A leucine on a β-strand, with arginines, threonines and a histidine nearby, marked the site on a HicA family addiction module toxin against which a nanobody was modelled. All structures, and whether each swap favored or hindered binding, were computed predictions that no experiment checked.

Target sequence: MAKARQVRAALERDGWRLVRQTGSHRLYRKGEMTAVFAFHDREDIGRPMMARIARQFGYTLEELRRMV

Starting nanobody: EVQLLESGGGLVQPGGSLRLSCAASGRTDSLLAMGWFRQAPGKGREFVATIYIRFGVTYYGDSVKGRFTISRDNSKNTAYLQMNSLRAEDTAVYYCAASDLGLLNIPNERGYNYWGQGTQVTVSS

Predicted complex (target, then binder):
Amino acid sequence: MAKARQVRAALERDGWRLVRQTGSHRLYRKGEMTAVFAFHDREDIGRPMMARIARQFGYTLEELRRMV
Amino acid sequence: EVQLLESGGGLVQPGGSLRLSCAASGRTDSLLAMGWFRQAPGKGREFVATIYIRFGVTYYGDSVKGRFTISRDNSKNTAYLQMNSLRAEDTAVYYCAASDLGLLNIPNERGYNYWGQGTQVTVSS
Repeated sequence: MAKARQVRAALERDGWRLVRQTGSHRLYRKGEMTAVFAFHDREDIGRPMMARIARQFGYTLEELRRMV
Repeated sequence: EVQLLESGGGLVQPGGSLRLSCAASGRTDSLLAMGWFRQAPGKGREFVATIYIRFGVTYYGDSVKGRFTISRDNSKNTAYLQMNSLRAEDTAVYYCAASDLGLLNIPNERGYNYWGQGTQVTVSS
């Protein structure tokens, strides 16, 4: 089980940049792609949420898990 | 369902300005982005501009950067396209588009799942 900040750090390492944040909602950009996702800082990220994040950023679950 | 209604098109001389409006109605609370595409006769749709509703972040097609400005009025669910320094090549039908998708390829029309009927902009001497 990963922390929200670890998942965010993994996405940033793979080229997603935080463009803007409004509350818990974040806009990320990688090239021509953008992704919107809400992270709660204290949240432990279980498998269902990890899968949701993977879909939202265009990864398979296993790709995202290896990145974290 | 979301409905989009464009207004503000018309005839203008080269170097002139126009302001387009796009009013969104229906289930608008799910929208993440609103934008504009244009289509000249015999051509495909070209990306013009997009604004992220919540974040206020804007993106522009290369052909309009520095001349066009997209903005939004949160209180009216309305996006605007201010078009300055208009040229003959800006002549097109301008379509308002919107997306409720979290992952968006900004210039790709397939990322936008709501569309208006279009408004004609004609730039001629």

Numbering ran sequentially along each chain, without an antibody scheme. In the nanobody's CDR2 loop, Tyr52, Phe55 and Val57 gathered around that leucine, target Leu27. In CDR3, the backbones of Gly102, Leu104 and Ile106 hydrogen-bonded to those of target Val36, Thr34 and Glu32, respectively.

The first variant, Gly56Lys + Leu103Val + Ile106Asp, was predicted to be very harmful and gave no reliable complex. Gly56 had grazed target Arg20, Leu103 had rested on target Met33 and Phe57, and Ile106 had lain against target Thr34. A lysine near an arginine, or the loss of nonpolar packing, may have been responsible, but the effects could not be separated. The starting design was kept.

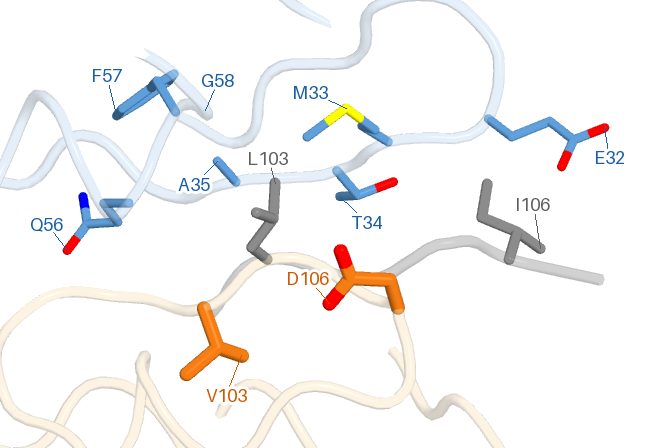
Leu103Val and Ile106Asp near target Glu32, Met33, Thr34 and Phe57, with old side chains gray, new ones orange and target residues blue. These views use one predicted model apiece and draw its polar contacts as dashes; a bond that most other predictions lack is treated as absent in the text.

Ile106Phe was predicted to be helpful. The phenylalanine kept the backbone bond to target Glu32 and the contact with Thr34, while adding packing against target Arg29 and Glu32. A broad ring probably suited the long side chains there. This variant became the best design so far.

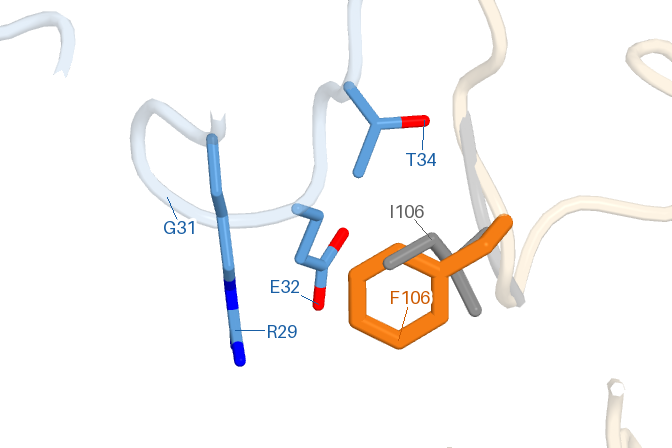
Ile106Phe beside target Arg29, Glu32 and Thr34.

On that background, Phe55Leu + Gly102Lys + Phe106Tyr was predicted to be strongly harmful and was dropped. Phe55 had been nestled among target Arg20, Thr22, His25, Arg26, Leu27 and Val36, which a leucine might cover less fully. With no dependable model of the new complex, however, no single swap could be blamed.

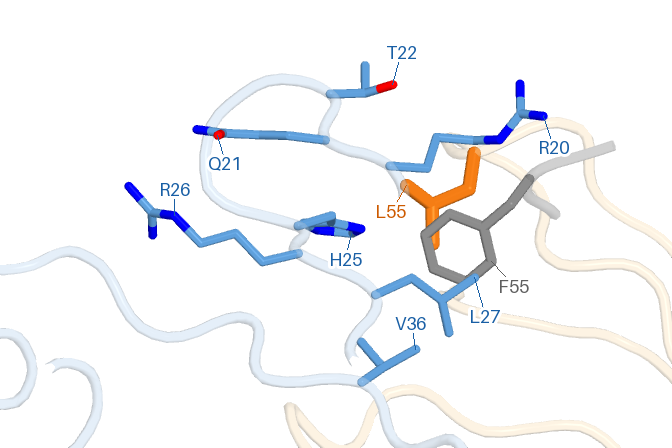
Phe55Leu among target Arg20, Thr22, His25 and Leu27.

Gly102Leu was predicted to be harmless, performing about as well as the best design so far. The backbone bond to target Val36 persisted, and the new side chain reached target Val36 and Gln56. There was apparently room for leucine, but the added contact brought no clear benefit, and the variant was not adopted.

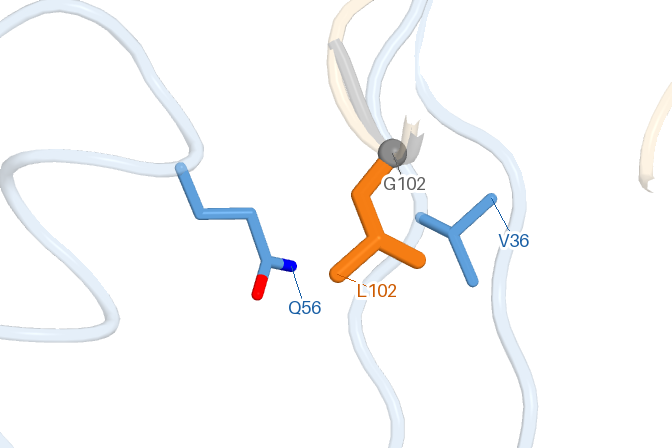
Gly102Leu with target Val36 and Gln56.

A large harmful effect was predicted for Arg54Tyr + Phe55Ile + Tyr59Gln. Position 54 kept target His25 but lost Thr22, packing at position 55 shrank to target Leu27 alone, and position 59 let go of target Arg29. The bond between binder Gly102 and target Val36 also disappeared. This general thinning of the interface probably explained the result, although no swap was isolated.

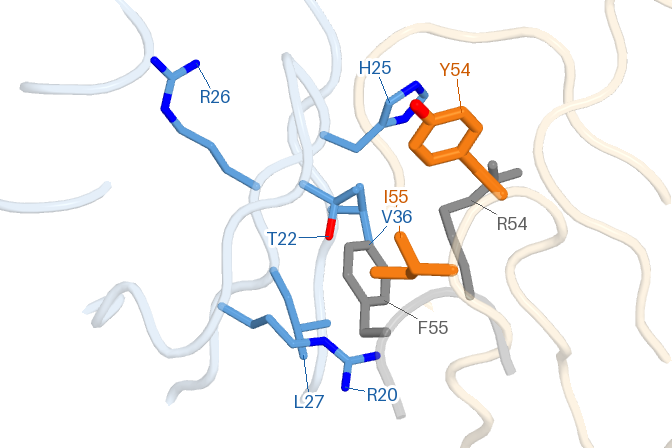
Phe55Ile and Arg54Tyr near target Thr22, His25 and Leu27.

Tyr52Ile was predicted to be harmful. The tyrosine had lain against target Leu27 and Thr34 and hydrogen-bonded to the latter, whereas isoleucine only brushed Leu27. Binder Gly102 also lost its bond to target Val36, and binder Leu104 lost part of its bonding to Thr34. Tyrosine's reach and hydroxyl group may therefore have helped to seat CDR3 as well.

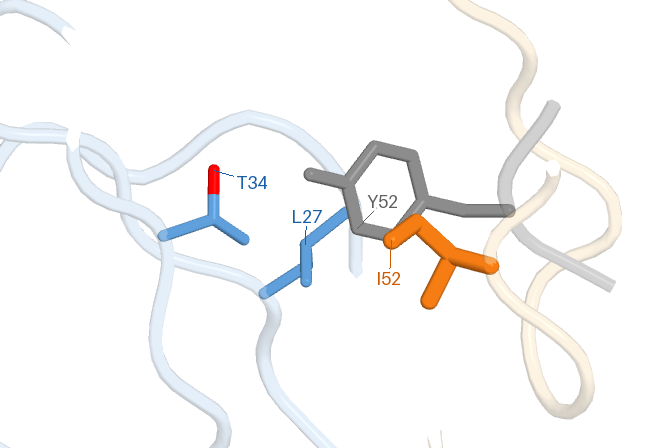
Tyr52Ile beside target Leu27 and Thr34.

For Leu104Phe, the prediction was harmful. Both residues made the same hydrogen bonds to target Thr34 through their backbone, so the contacts did not explain the decline.

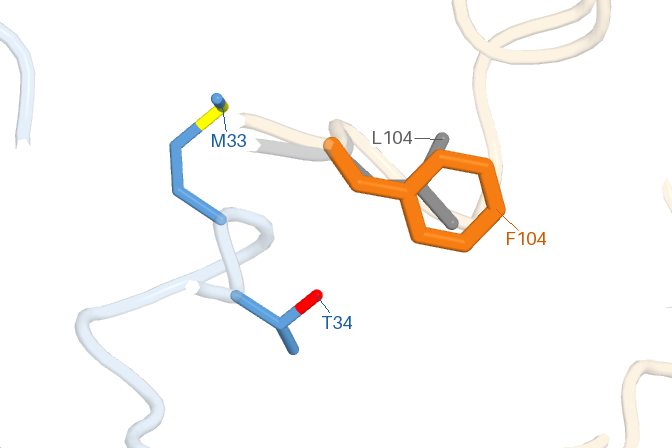
Leu104Phe with target Met33 and Thr34.

Asn105Val was predicted to do harm. The asparagine had leaned on target Met33, but valine touched target Glu32 instead, and binder Leu103 also came away from Met33. Poorer coverage of the methionine was a plausible cause.

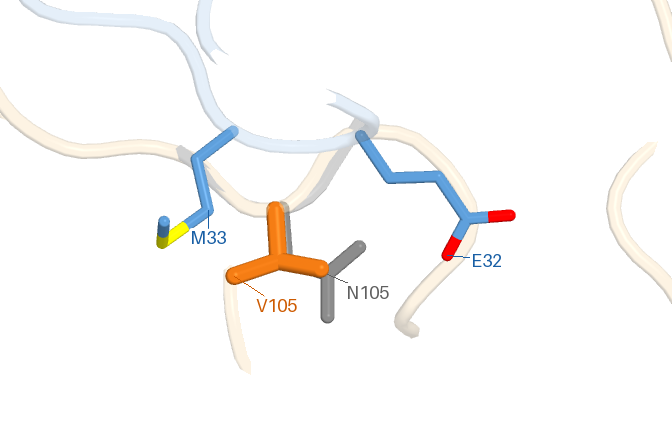
Asn105Val near target Glu32 and Met33.

The next variant, Asn105Ile, was also predicted to be harmful. Contact again moved from target Met33 to Glu32, this time without the loss at binder Leu103. The shared shift suggested that β-branched nonpolar side chains fitted this position less well than asparagine.

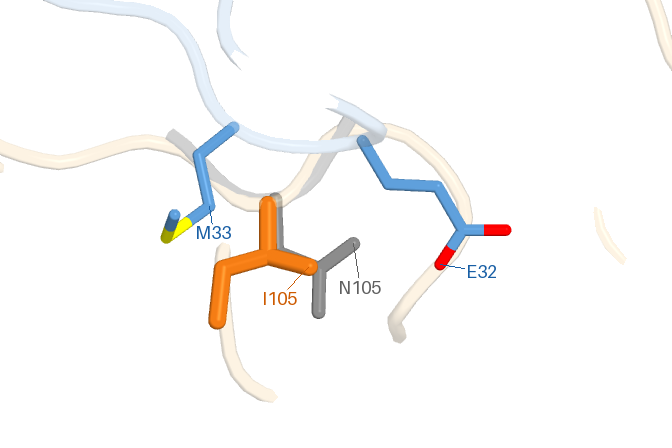
Asn105Ile near target Glu32 and Met33.

Phe55Tyr was predicted to be harmless but offered no advantage, so it was not retained. Tyrosine preserved the backbone bond to target Arg20 and the packing on Arg20, Leu27 and Val36. It gave up target Thr22, His25 and Arg26, and binder Arg54 lost His25 too. In this background, an aromatic ring over the nonpolar residues seemed sufficient.

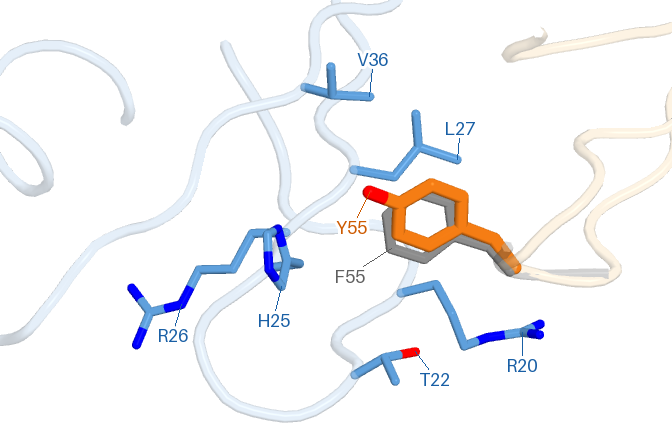
Phe55Tyr among target Arg20, His25, Leu27 and Val36.

Tried alone, Phe55Leu was predicted to be harmful. Leucine kept the backbone bond and still touched target Arg20, His25 and Leu27, but no longer reached Thr22, Arg26 or Val36. Since the tolerated tyrosine had held on to Val36, losing that contact or the flat ring itself may have mattered. The best design so far still carried only Ile106Phe.

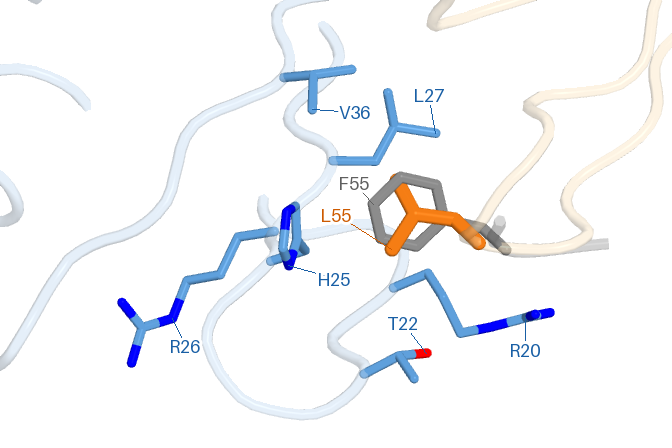
Phe55Leu among target Arg20, His25, Leu27 and Val36.

Leu32Ile + Gly102Leu + Leu103Thr was predicted to be helpful. In CDR1, Ile32 lightly touched target Val36, where leucine had made no lasting contact, and binder Leu102 again lay against target Val36 and Gln56. Position 103 traded packing on target Trp16, Met33 and Phe57 for a hydrogen bond to the Gln56 backbone, while binder Phe106 slipped off target Thr34. Because Gly102Leu alone had been neutral, the gain presumably required at least one of the other swaps, perhaps through threonine's hydroxyl group. All three were carried forward in the new best design so far.

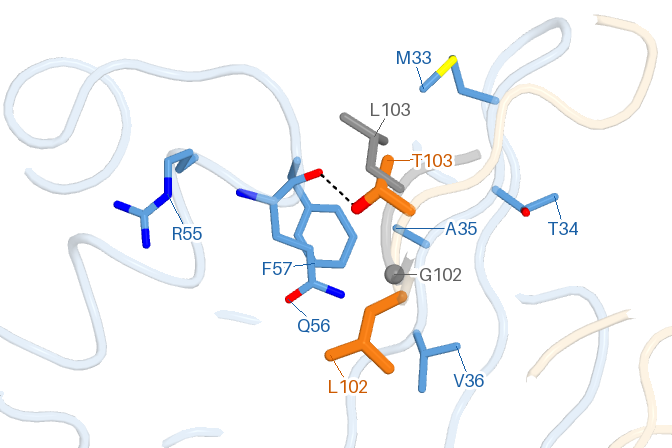
Leu103Thr and Gly102Leu with target Met33, Val36, Gln56 and Phe57.

Tyr59Trp was predicted to be severely harmful. Tryptophan kept the contact with target Arg29 and added Val19, and binder Phe106 regained target Thr34. These gains did not account for the outcome, although the bulkier ring may have been hard to accommodate.

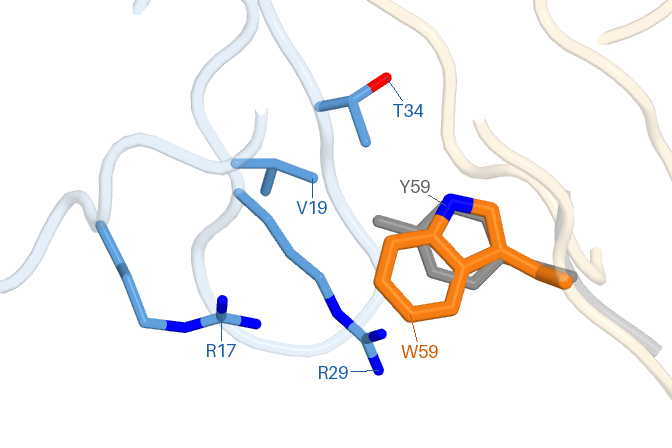
Tyr59Trp beside target Val19 and Arg29.

A harmful effect was predicted for Ile32Trp. Where isoleucine had only skimmed target Val36, tryptophan pressed against both His25 and Val36, and binder Phe106 again recovered target Thr34. Here too, more contact accompanied a poorer prediction, leaving the cause unclear.

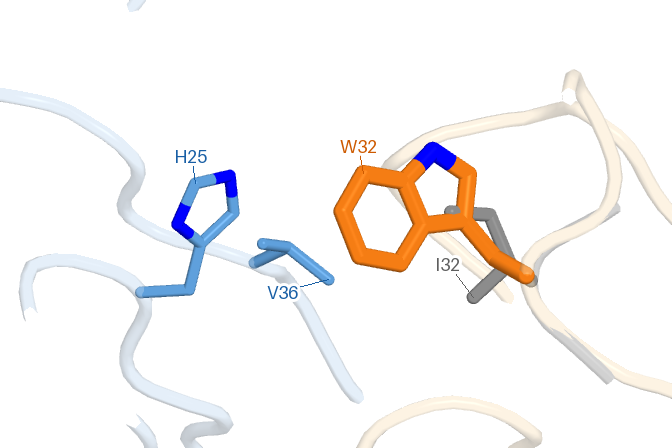
Ile32Trp with target His25 and Val36.

Phe55Tyr, now made alongside Ile32, Leu102 and Thr103, was predicted to be very harmful. The nanobody shifted on the target, and tyrosine retained only target His25, losing the Arg20 bond and the rest of phenylalanine's packing. As the same swap had earlier been harmless, tolerance of the added hydroxyl appeared to depend on the other loops.

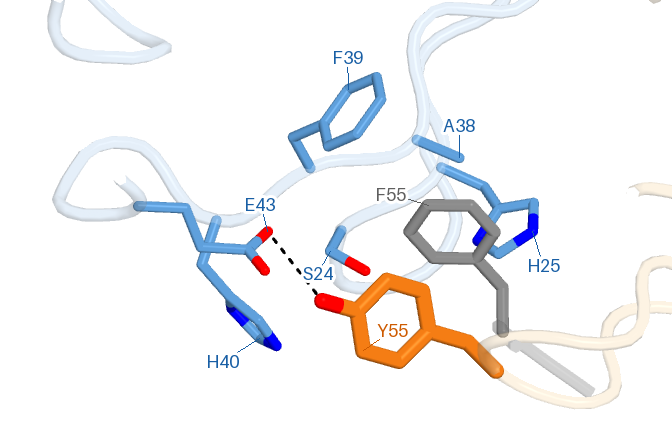
Phe55Tyr, with the old binder laid onto the new pose, near target Ser24, His25, Phe39 and His40.

Thr103His + Leu104Met + Phe106Ser was predicted to be highly harmful, and no trustworthy binding arrangement emerged. The variant removed both the threonine that had bonded to target Gln56 and the ring that had covered target Arg29 and Glu32. Either loss, or the swap at the position paired with target Thr34, could have contributed.

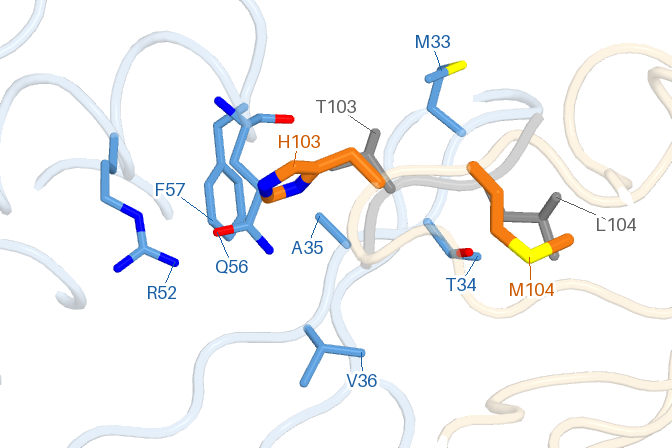
Thr103His and Leu104Met, with the variant laid onto the earlier design's pose, near target Met33, Thr34 and Gln56.

The best design overall carried Leu32Ile + Gly102Leu + Leu103Thr + Ile106Phe. It was predicted to be far better than the starting nanobody, and its interface was modelled with moderate confidence.

Final sequence: EVQLLESGGGLVQPGGSLRLSCAASGRTDSLIAMGWFRQAPGKGREFVATIYIRFGVTYYGDSVKGRFTISRDNSKNTAYLQMNSLRAEDTAVYYCAASDLLTLNFPNERGYNYWGQGTQVTVSS

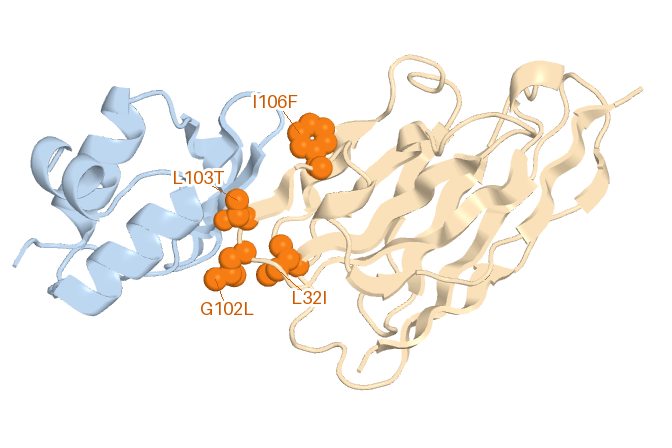
The whole final complex, with the target pale blue, the binder pale orange and side chains that differ from the start as orange spheres.

Taken together, the predictions favored a binder with aromatic CDR2 side chains on the target's strands: Phe55 across Leu27, Val36 and their neighbors, Tyr52 hydrogen-bonded to Thr34, and Tyr59 against Arg29. In CDR3, they favored backbone pairing from positions 102, 104 and 106 to target Val36, Thr34 and Glu32, with leucine at 104, asparagine at 105 and phenylalanine at 106. Binder Ile32, Leu102 and Thr103 were beneficial as a set. The predictions argued against aliphatic replacements at binder positions 52 and 55, β-branched nonpolar residues at 105, phenylalanine at 104 and tryptophan at 32 or 59, even where contact increased. Tyrosine at 55 was a risk, tolerated in one background and very harmful in another.